# Side-chain swaps in a nanobody against a Gp49-like protein

The target is the phage-derived Gp49-like protein from Fibrobacter: MPQAVQPWEYKIAPCYSKSTAEKISKKHPQEFQNVLKNLDTYKKTLDEGVPLEQAKRTLPFVHNEQKGLLAIDQRPPKGGVQLRLYIYPQEQVRIIHLTSIGDKQSQQKDIKAGHQFIQTL

Starting nanobody, numbered sequentially along the chain: QVQLVESGGGSVQAGGSLRLSCAASGVNLATRTMGWFRQAPGKQREFVAAIIWLIDSKYYADSVKGRFTITRDNAKNTMYLQMDSLKPEDTAVYYCNARYIFSRPTEDQYWGQGTQVTVSS

The predicted pose of the binder on its target:
């Protein structure tokens, strides 16, 4: 039986703030770049057929924020910040929704927005 | 396997327009800075335009501001360069590039094969 493997796709959720991400990219450029590299590693892992629960368990930069929401972080450079990109991998359609990006101060707001977005699906 | 394929090059008289395309496969533009560079014979490759997809931030070299417009099409995983008011000095091979936002030229990046643009007086 021939197998057509559909790669996962990224989609930006309506709750994602482009202006917030732009400010972060200017203020913390290395952290912003590192989290995007980790996101691509996560996607590559899923595209290779690793199940969602195994990817979550084995990738050290993936954090469970419950209800299917994940946070992708990075090892910050010296003097840097703990930046997190919040995502929802919707397995039924193989879409990784990007819901927000933030630091420690915005964490509760980011998690709440991600959970609310998931409820709209 | 990452592949970037440029198209849309050609010959045009000064004052004319061309639209270049860069179709990407094996890499999703969402996490990348996509760029256009050009190289005239005997000169160093120079920056033309870039777009950071996730924040829709666009950057242009001073020599092309107001004349060139970079855009993207998420559904086709394709970046475009609309080139208006072309001048003979725009004659060059144009390359598309995909990299992380602040990658050095030798790190984590891909180049297309190039497409020739010739602008005659």
């Amino acid at each position: 039986m021939p197998q057509a493997v559909q790669p996962w796709e990224y989609k930006i959720a309506p709750c994602y703030s482009k202006s917030t991400a732009e400010k972060i990219s200017k203020k913390h450029p290395q952290e912003f770049q590192n989290v995007l590299k980790n996101l691509d590693t996560y996607k590559k892992t899923l595209d290779e057929g690793v199940p969602l629960e195994q990817a979550k368990r084995t990738l050290p930069f993936v954090h469970n924020e419950q209800k299917g929401l994940l946070a992708i972080d990075q090892r910050p450079p010296k003097g840097g910040v703990q930046l997190r990109l919040y995502i929802y991998p919707q397995e039924q359609v193989r879409i990784i929704h990007l819901t927000s990006i933030g630091d420690k101060q915005s964490q509760q707001k980011d998690i709440k927005a991600g959970h609310q977005f998931i409820q709209t699906l | 396997q990452v592949q970037l394929v440029e198209s849309g090059g050609g010959s045009v008289q000064a004052g004319g327009s061309l639209r270049l395309s860069c179709a990407a496969s094996g890499v999703n533009l969402a996490t990348r800075t996509m760029g256009w560079f050009r190289q005239a014979p005997g000169k160093q490759r120079e920056f033309v335009a870039a777009i950071i997809w996730l924040i829709d931030s666009k950057y242009y070299a001073d020599s092309v501001k107001g004349r060139f417009t970079i855009t993207r099409d998420n559904a086709k995983n394709t970046m475009y360069l609309q080139m208006d008011s072309l001048k003979p000095e725009d004659t060059a091979v144009y390359y598309c590039n995909a990299r992380y936002i602040f990658s050095r030229p030798t790190e984590d990046q891909y180049w297309g094969q190039g497409t020739q643009v010739t602008v005659s007086s």

All structures and binding effects here come from computational prediction, not measurement.

## CDR3 against the target's P29–D40 stretch

Round 1 tries F102L/D108Y in CDR3, which ranks level with the parent, the starting design. L102 keeps the contact with target P29 and the backbone hydrogen bond to Q33, and adds packing against Q30 and Q33. Y108 gives up the salt bridge to target K37 and finds no stable partner, while binder L54 loses target Y16. Gains and losses may cancel, and the parent stays.

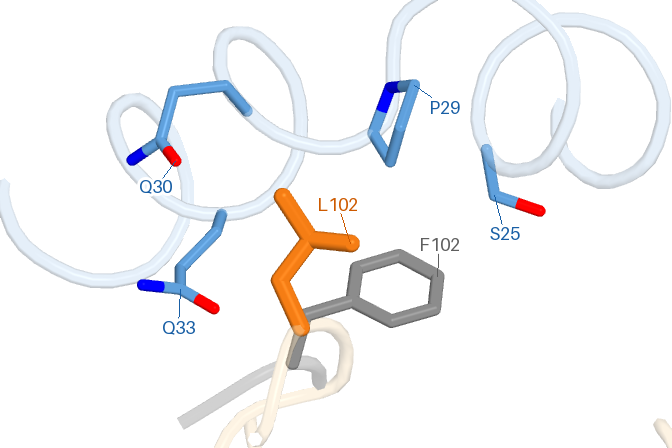
F102L beside target P29, Q30 and Q33, with the old side chain gray, the new one orange and target residues blue. In every panel, a dashed line is a polar contact in that particular model; the text goes by what most predictions agree on, which may be fewer bonds.

In round 2, Y100I is predicted to destabilize the complex. The parent's tyrosine lies against target Q33 and K37 and hydrogen-bonds to D40. The variant has no reliable pose, but isoleucine is shorter and lacks a hydroxyl, so it probably cannot span those residues.

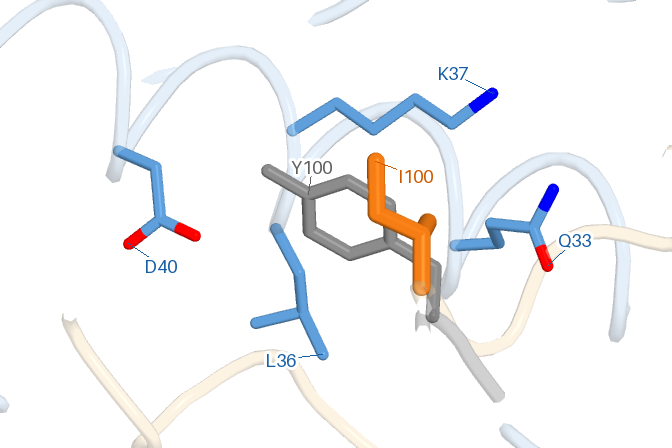
Y100I laid onto the parent's pose, near target Q33, K37 and D40.

Round 3, Y100R/F102Y, also ranks lower and yields no trustworthy pose. Arginine could in principle pair with target D40, but it removes the ring and brings positive charge close to K37. The added hydroxyl at 102, by target P29, arrives with it, so neither swap can be blamed alone.

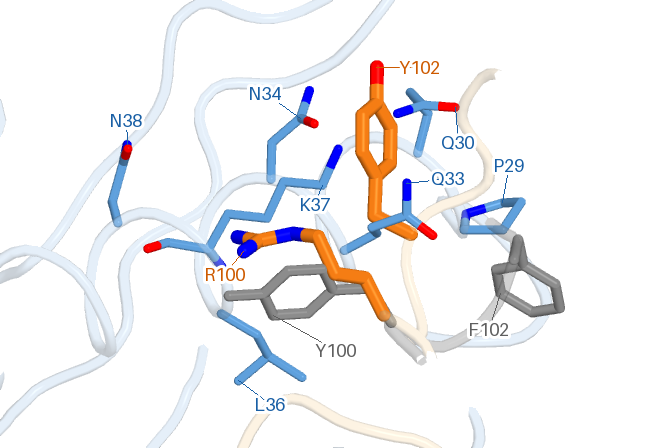
Y100R/F102Y laid onto the parent's pose, with target P29, Q30, Q33 and K37.

## CDR1 and the neighboring loops

Round 4 pairs T31L in CDR1 with F102Y and is expected to reduce affinity. In the parent, T31 nestles among target Y10, L36, L39 and D40, hydrogen-bonding to D40. Leucine cannot make that bond and branches farther from the backbone, so it may fit poorly, though the variant's placement is too uncertain to check.

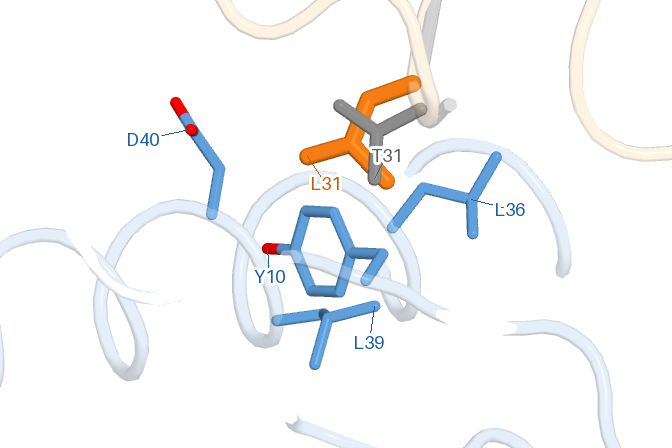
T31L among target Y10, L36, L39 and D40.

S103A, in round 5, is predicted to weaken binding. This CDR3 serine only grazes target Q33, and the alanine variant does not settle into a dependable pose. The contacts do not explain the drop.

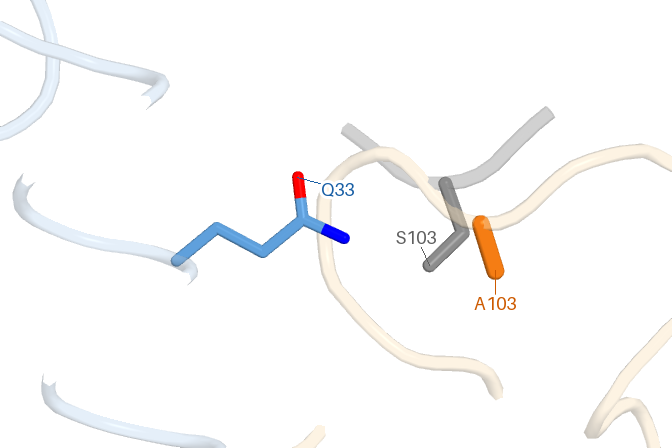
S103A next to target Q33.

With W53L/F102S, round 6 ranks below the parent. W53 in CDR2 rests on target I12, and F102 on P29. Both swaps replace an aromatic ring with something smaller, which plausibly costs buried surface, but there is no credible pose to show which matters more.

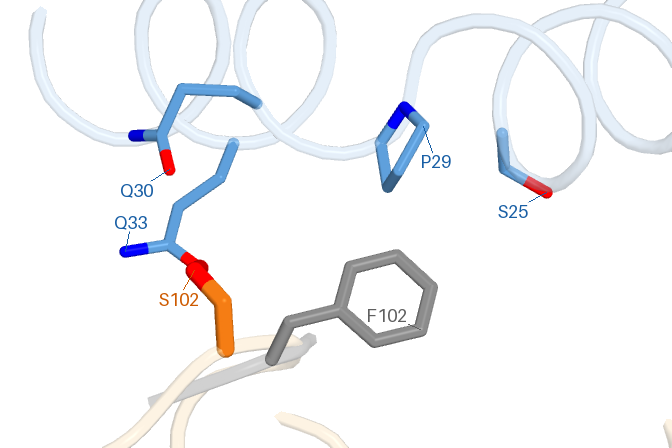
F102S near target S25, P29, Q30 and Q33.

Round 7 brings R32L/I55K, predicted to destabilize the complex. Binder R32 in CDR1 only brushes target D40, while I55 in CDR2 sits against A21 and E22. Removing a positive charge near D40 could hurt, as could putting one on a packing position near target K18. With the pose unresolved, both remain guesses, and the starting design is still the parent.

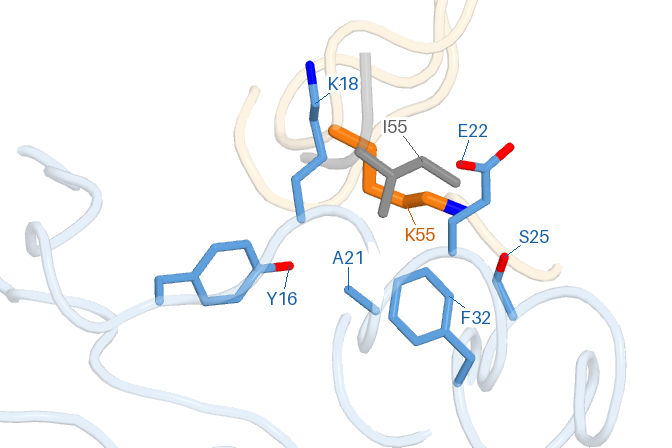
I55K laid onto the parent's pose, with target Y16, K18, A21 and E22.

Round 8 combines T31I with F102Y and is predicted to strengthen binding greatly. The pose shifts. I31 gives up threonine's hydrogen bond to target D40 and its contacts with Y10 and L39, but still packs against L36 and D40 and gains a backbone hydrogen bond to Q33. Y102 keeps target P29 and adds both packing and a hydrogen bond with Q30.

CDR2 moves too: L54 trades target I12 and Y16 for Y10, I55 picks up Y16, and S57 now packs against E22. Binder N28 leaves Y10.

This variant differs from round 4 only in having isoleucine rather than leucine at 31, so shape matters there. Isoleucine branches at the beta carbon, as threonine does, which may suit the space. How much Y102 contributes is not isolated. The double swap becomes the parent.

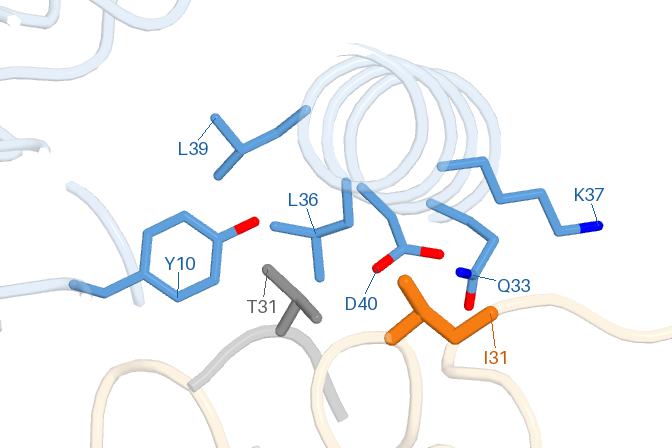
T31I among target Y10, Q33, L36 and D40.

## Around the target's Y10–L36 patch and E22

Round 9, L54I, leaves predicted affinity about unchanged. Isoleucine retains leucine's contacts with target Y10 and L98 and also reaches L36 and L39. This hydrophobic patch seems to accept either isomer, and touching more residues brings no evident benefit. The parent keeps L54.

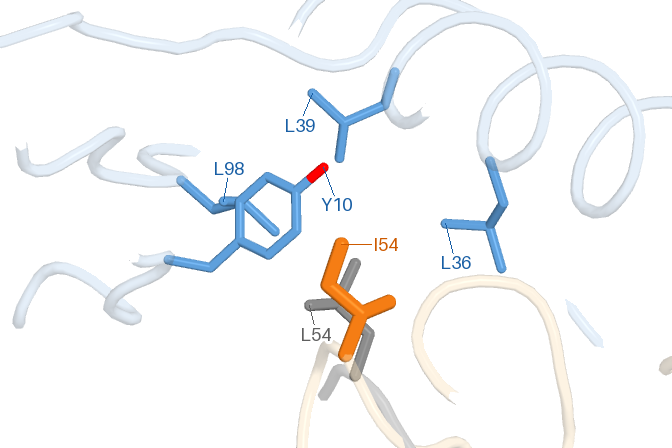
L54I against target Y10, L36, L39 and L98.

In round 10, I31Q/L54G ranks lower. The nanobody adopts a different pose, with Q31 leaving target L36 and D40 to lie against A21, E22 and F32 and hydrogen-bond to E22. G54 has no side chain to offer Y10 and L98, and only skims Q33. Removing two hydrophobic side chains together probably releases this patch.

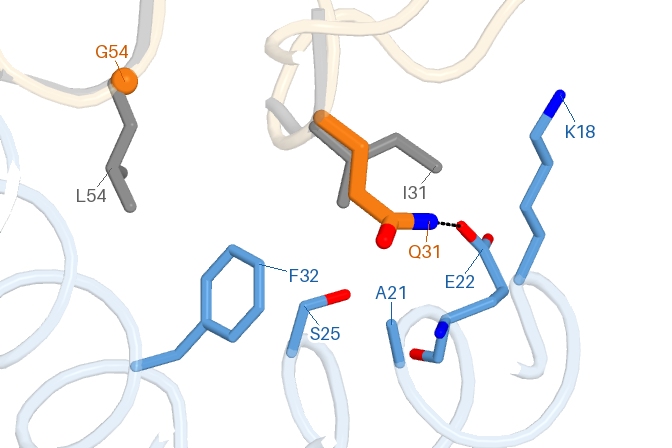
I31Q/L54G, with the old binder laid onto the new pose near target A21, E22 and F32.

Round 11 tests I31F/I101M, which is expected to reduce affinity sharply. In the parent, I31 packs against target L36 and D40, I101 against P29 and F32, and both make backbone hydrogen bonds to Q33. A bulky ring and a long, flexible chain might disturb that arrangement, but no reliable pose emerges, and the two effects cannot be separated.

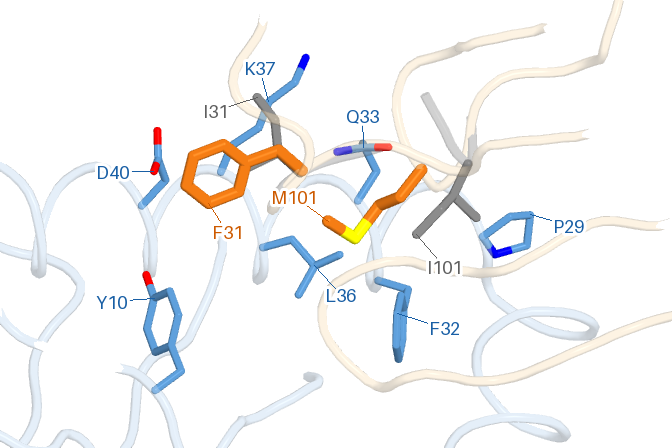
I31F/I101M laid onto the parent's pose, with target P29, F32, Q33, L36 and D40.

S57I, the CDR2 swap in round 12, is predicted to stabilize the complex. Serine packs only against target E22, whereas isoleucine covers A21 as well. The likely gain is nonpolar contact with alanine's methyl group and the aliphatic stem of glutamate. I57 is carried forward into the new parent.

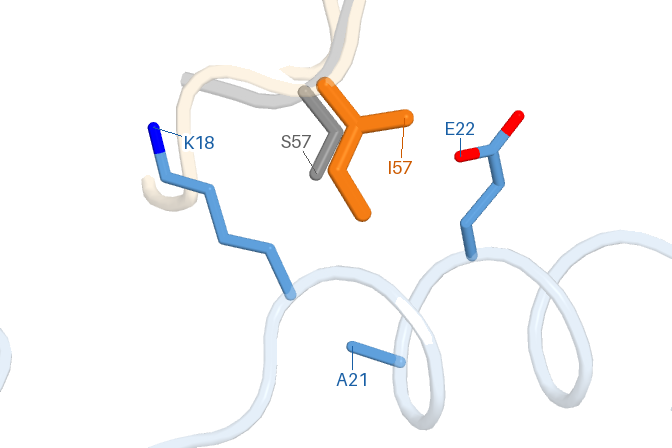
S57I beside target K18, A21 and E22.

## CDR3 at target F32, Q33 and K37

Round 13 makes I101F, and it ranks lower. The backbone hydrogen bond to target Q33 survives, but the ring lies against S25 and P29 instead of F32. Phenylalanine is apparently too large to sit where isoleucine does.

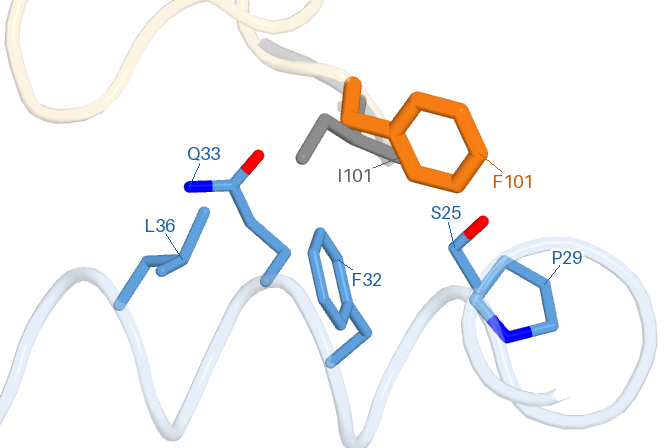
I101F with target S25, P29, F32 and Q33.

Y100L, in round 14, is predicted to weaken binding substantially. Tyrosine spans target Q33 and K37, while leucine reaches only Q33. Binder I31 picks up K37 and Y102 packs against Q33, but the hydrogen bonds from I31 to Q33 and from Y102 to Q30 both disappear. As with Y100I, a shorter aliphatic group seems a poor substitute for the ring, which may also brace its neighbors.

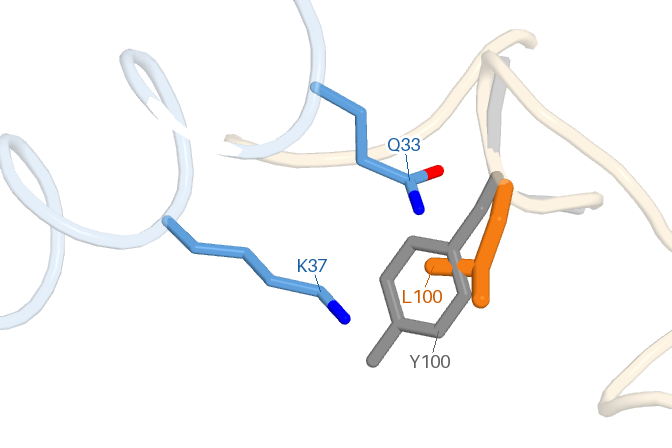
Y100L next to target Q33 and K37.

For round 15, I101D ranks far below the parent. Aspartate loses the packing against target F32 and the backbone bond to Q33, making only glancing contact with P29 and Q33. Binder I31 also loses its bond to Q33, and Y102 loses P29 and its bond to Q30. A carboxylate is costly to bury against a hydrophobic surface, which probably loosens the whole loop.

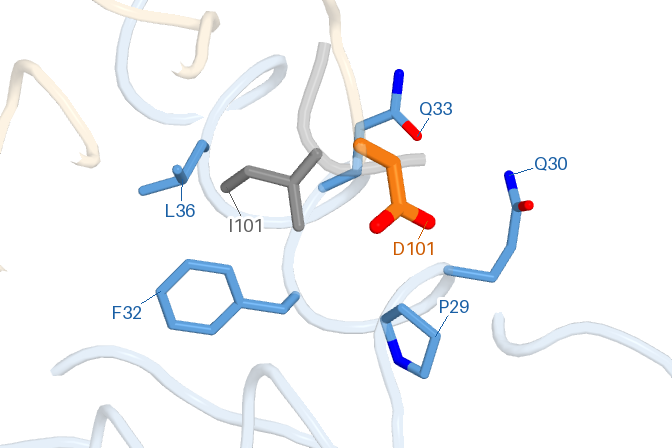
I101D near target P29, Q30, F32 and Q33.

## What this target wants

The best design is the round 12 parent, T31I/S57I/F102Y. It ranks far higher than the start, with a moderately confident predicted interface.

Final sequence: QVQLVESGGGSVQAGGSLRLSCAASGVNLAIRTMGWFRQAPGKQREFVAAIIWLIDIKYYADSVKGRFTITRDNAKNTMYLQMDSLKPEDTAVYYCNARYIYSRPTEDQYWGQGTQVTVSS

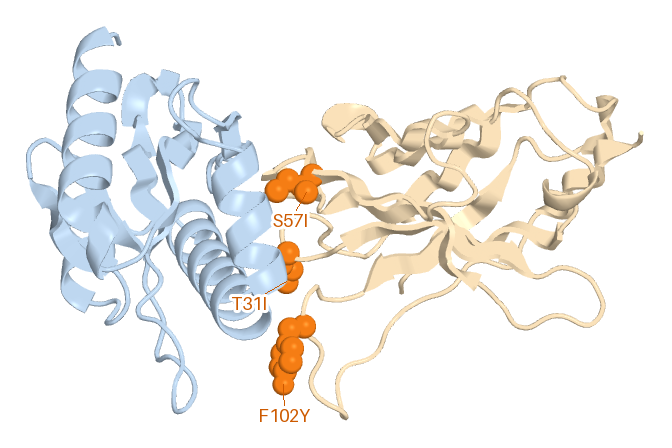
The final complex, with the target pale blue, the binder pale orange and side chains that differ from the start as orange spheres.

The predictions favor a hydrophobic core built around the target helix that carries F32, Q33 and L36. Binder position 31 does best with isoleucine against L36 and D40, and position 101 with isoleucine against F32. Tyrosine at 100 spans Q33 and K37. Tyrosine at 102 covers P29 and bonds to Q30, although its benefit appears only together with I31. The backbones of binder residues 31, 101 and 102 all hydrogen-bond to target Q33.

In CDR2, the predictions favor leucine or isoleucine at 54, against target Y10 and L98, and isoleucine over serine at 57, against A21 and E22. Binder I55 covers target Y16 and F32. Polar contacts line the rim, though no single swap tests them: binder D56 and E107 form salt bridges with target K18 and K37, and binder N28 and Y59 hydrogen-bond to D40 and S25.

The predictions argue against aliphatic replacements for Y100, phenylalanine or aspartate at 101, leucine in place of isoleucine at 31 and, in the starting design, alanine at 103. Paired swaps that shrink W53 and F102, enlarge I31 while changing I101, or strip the hydrophobic side chains from 31 and 54 also rank lower.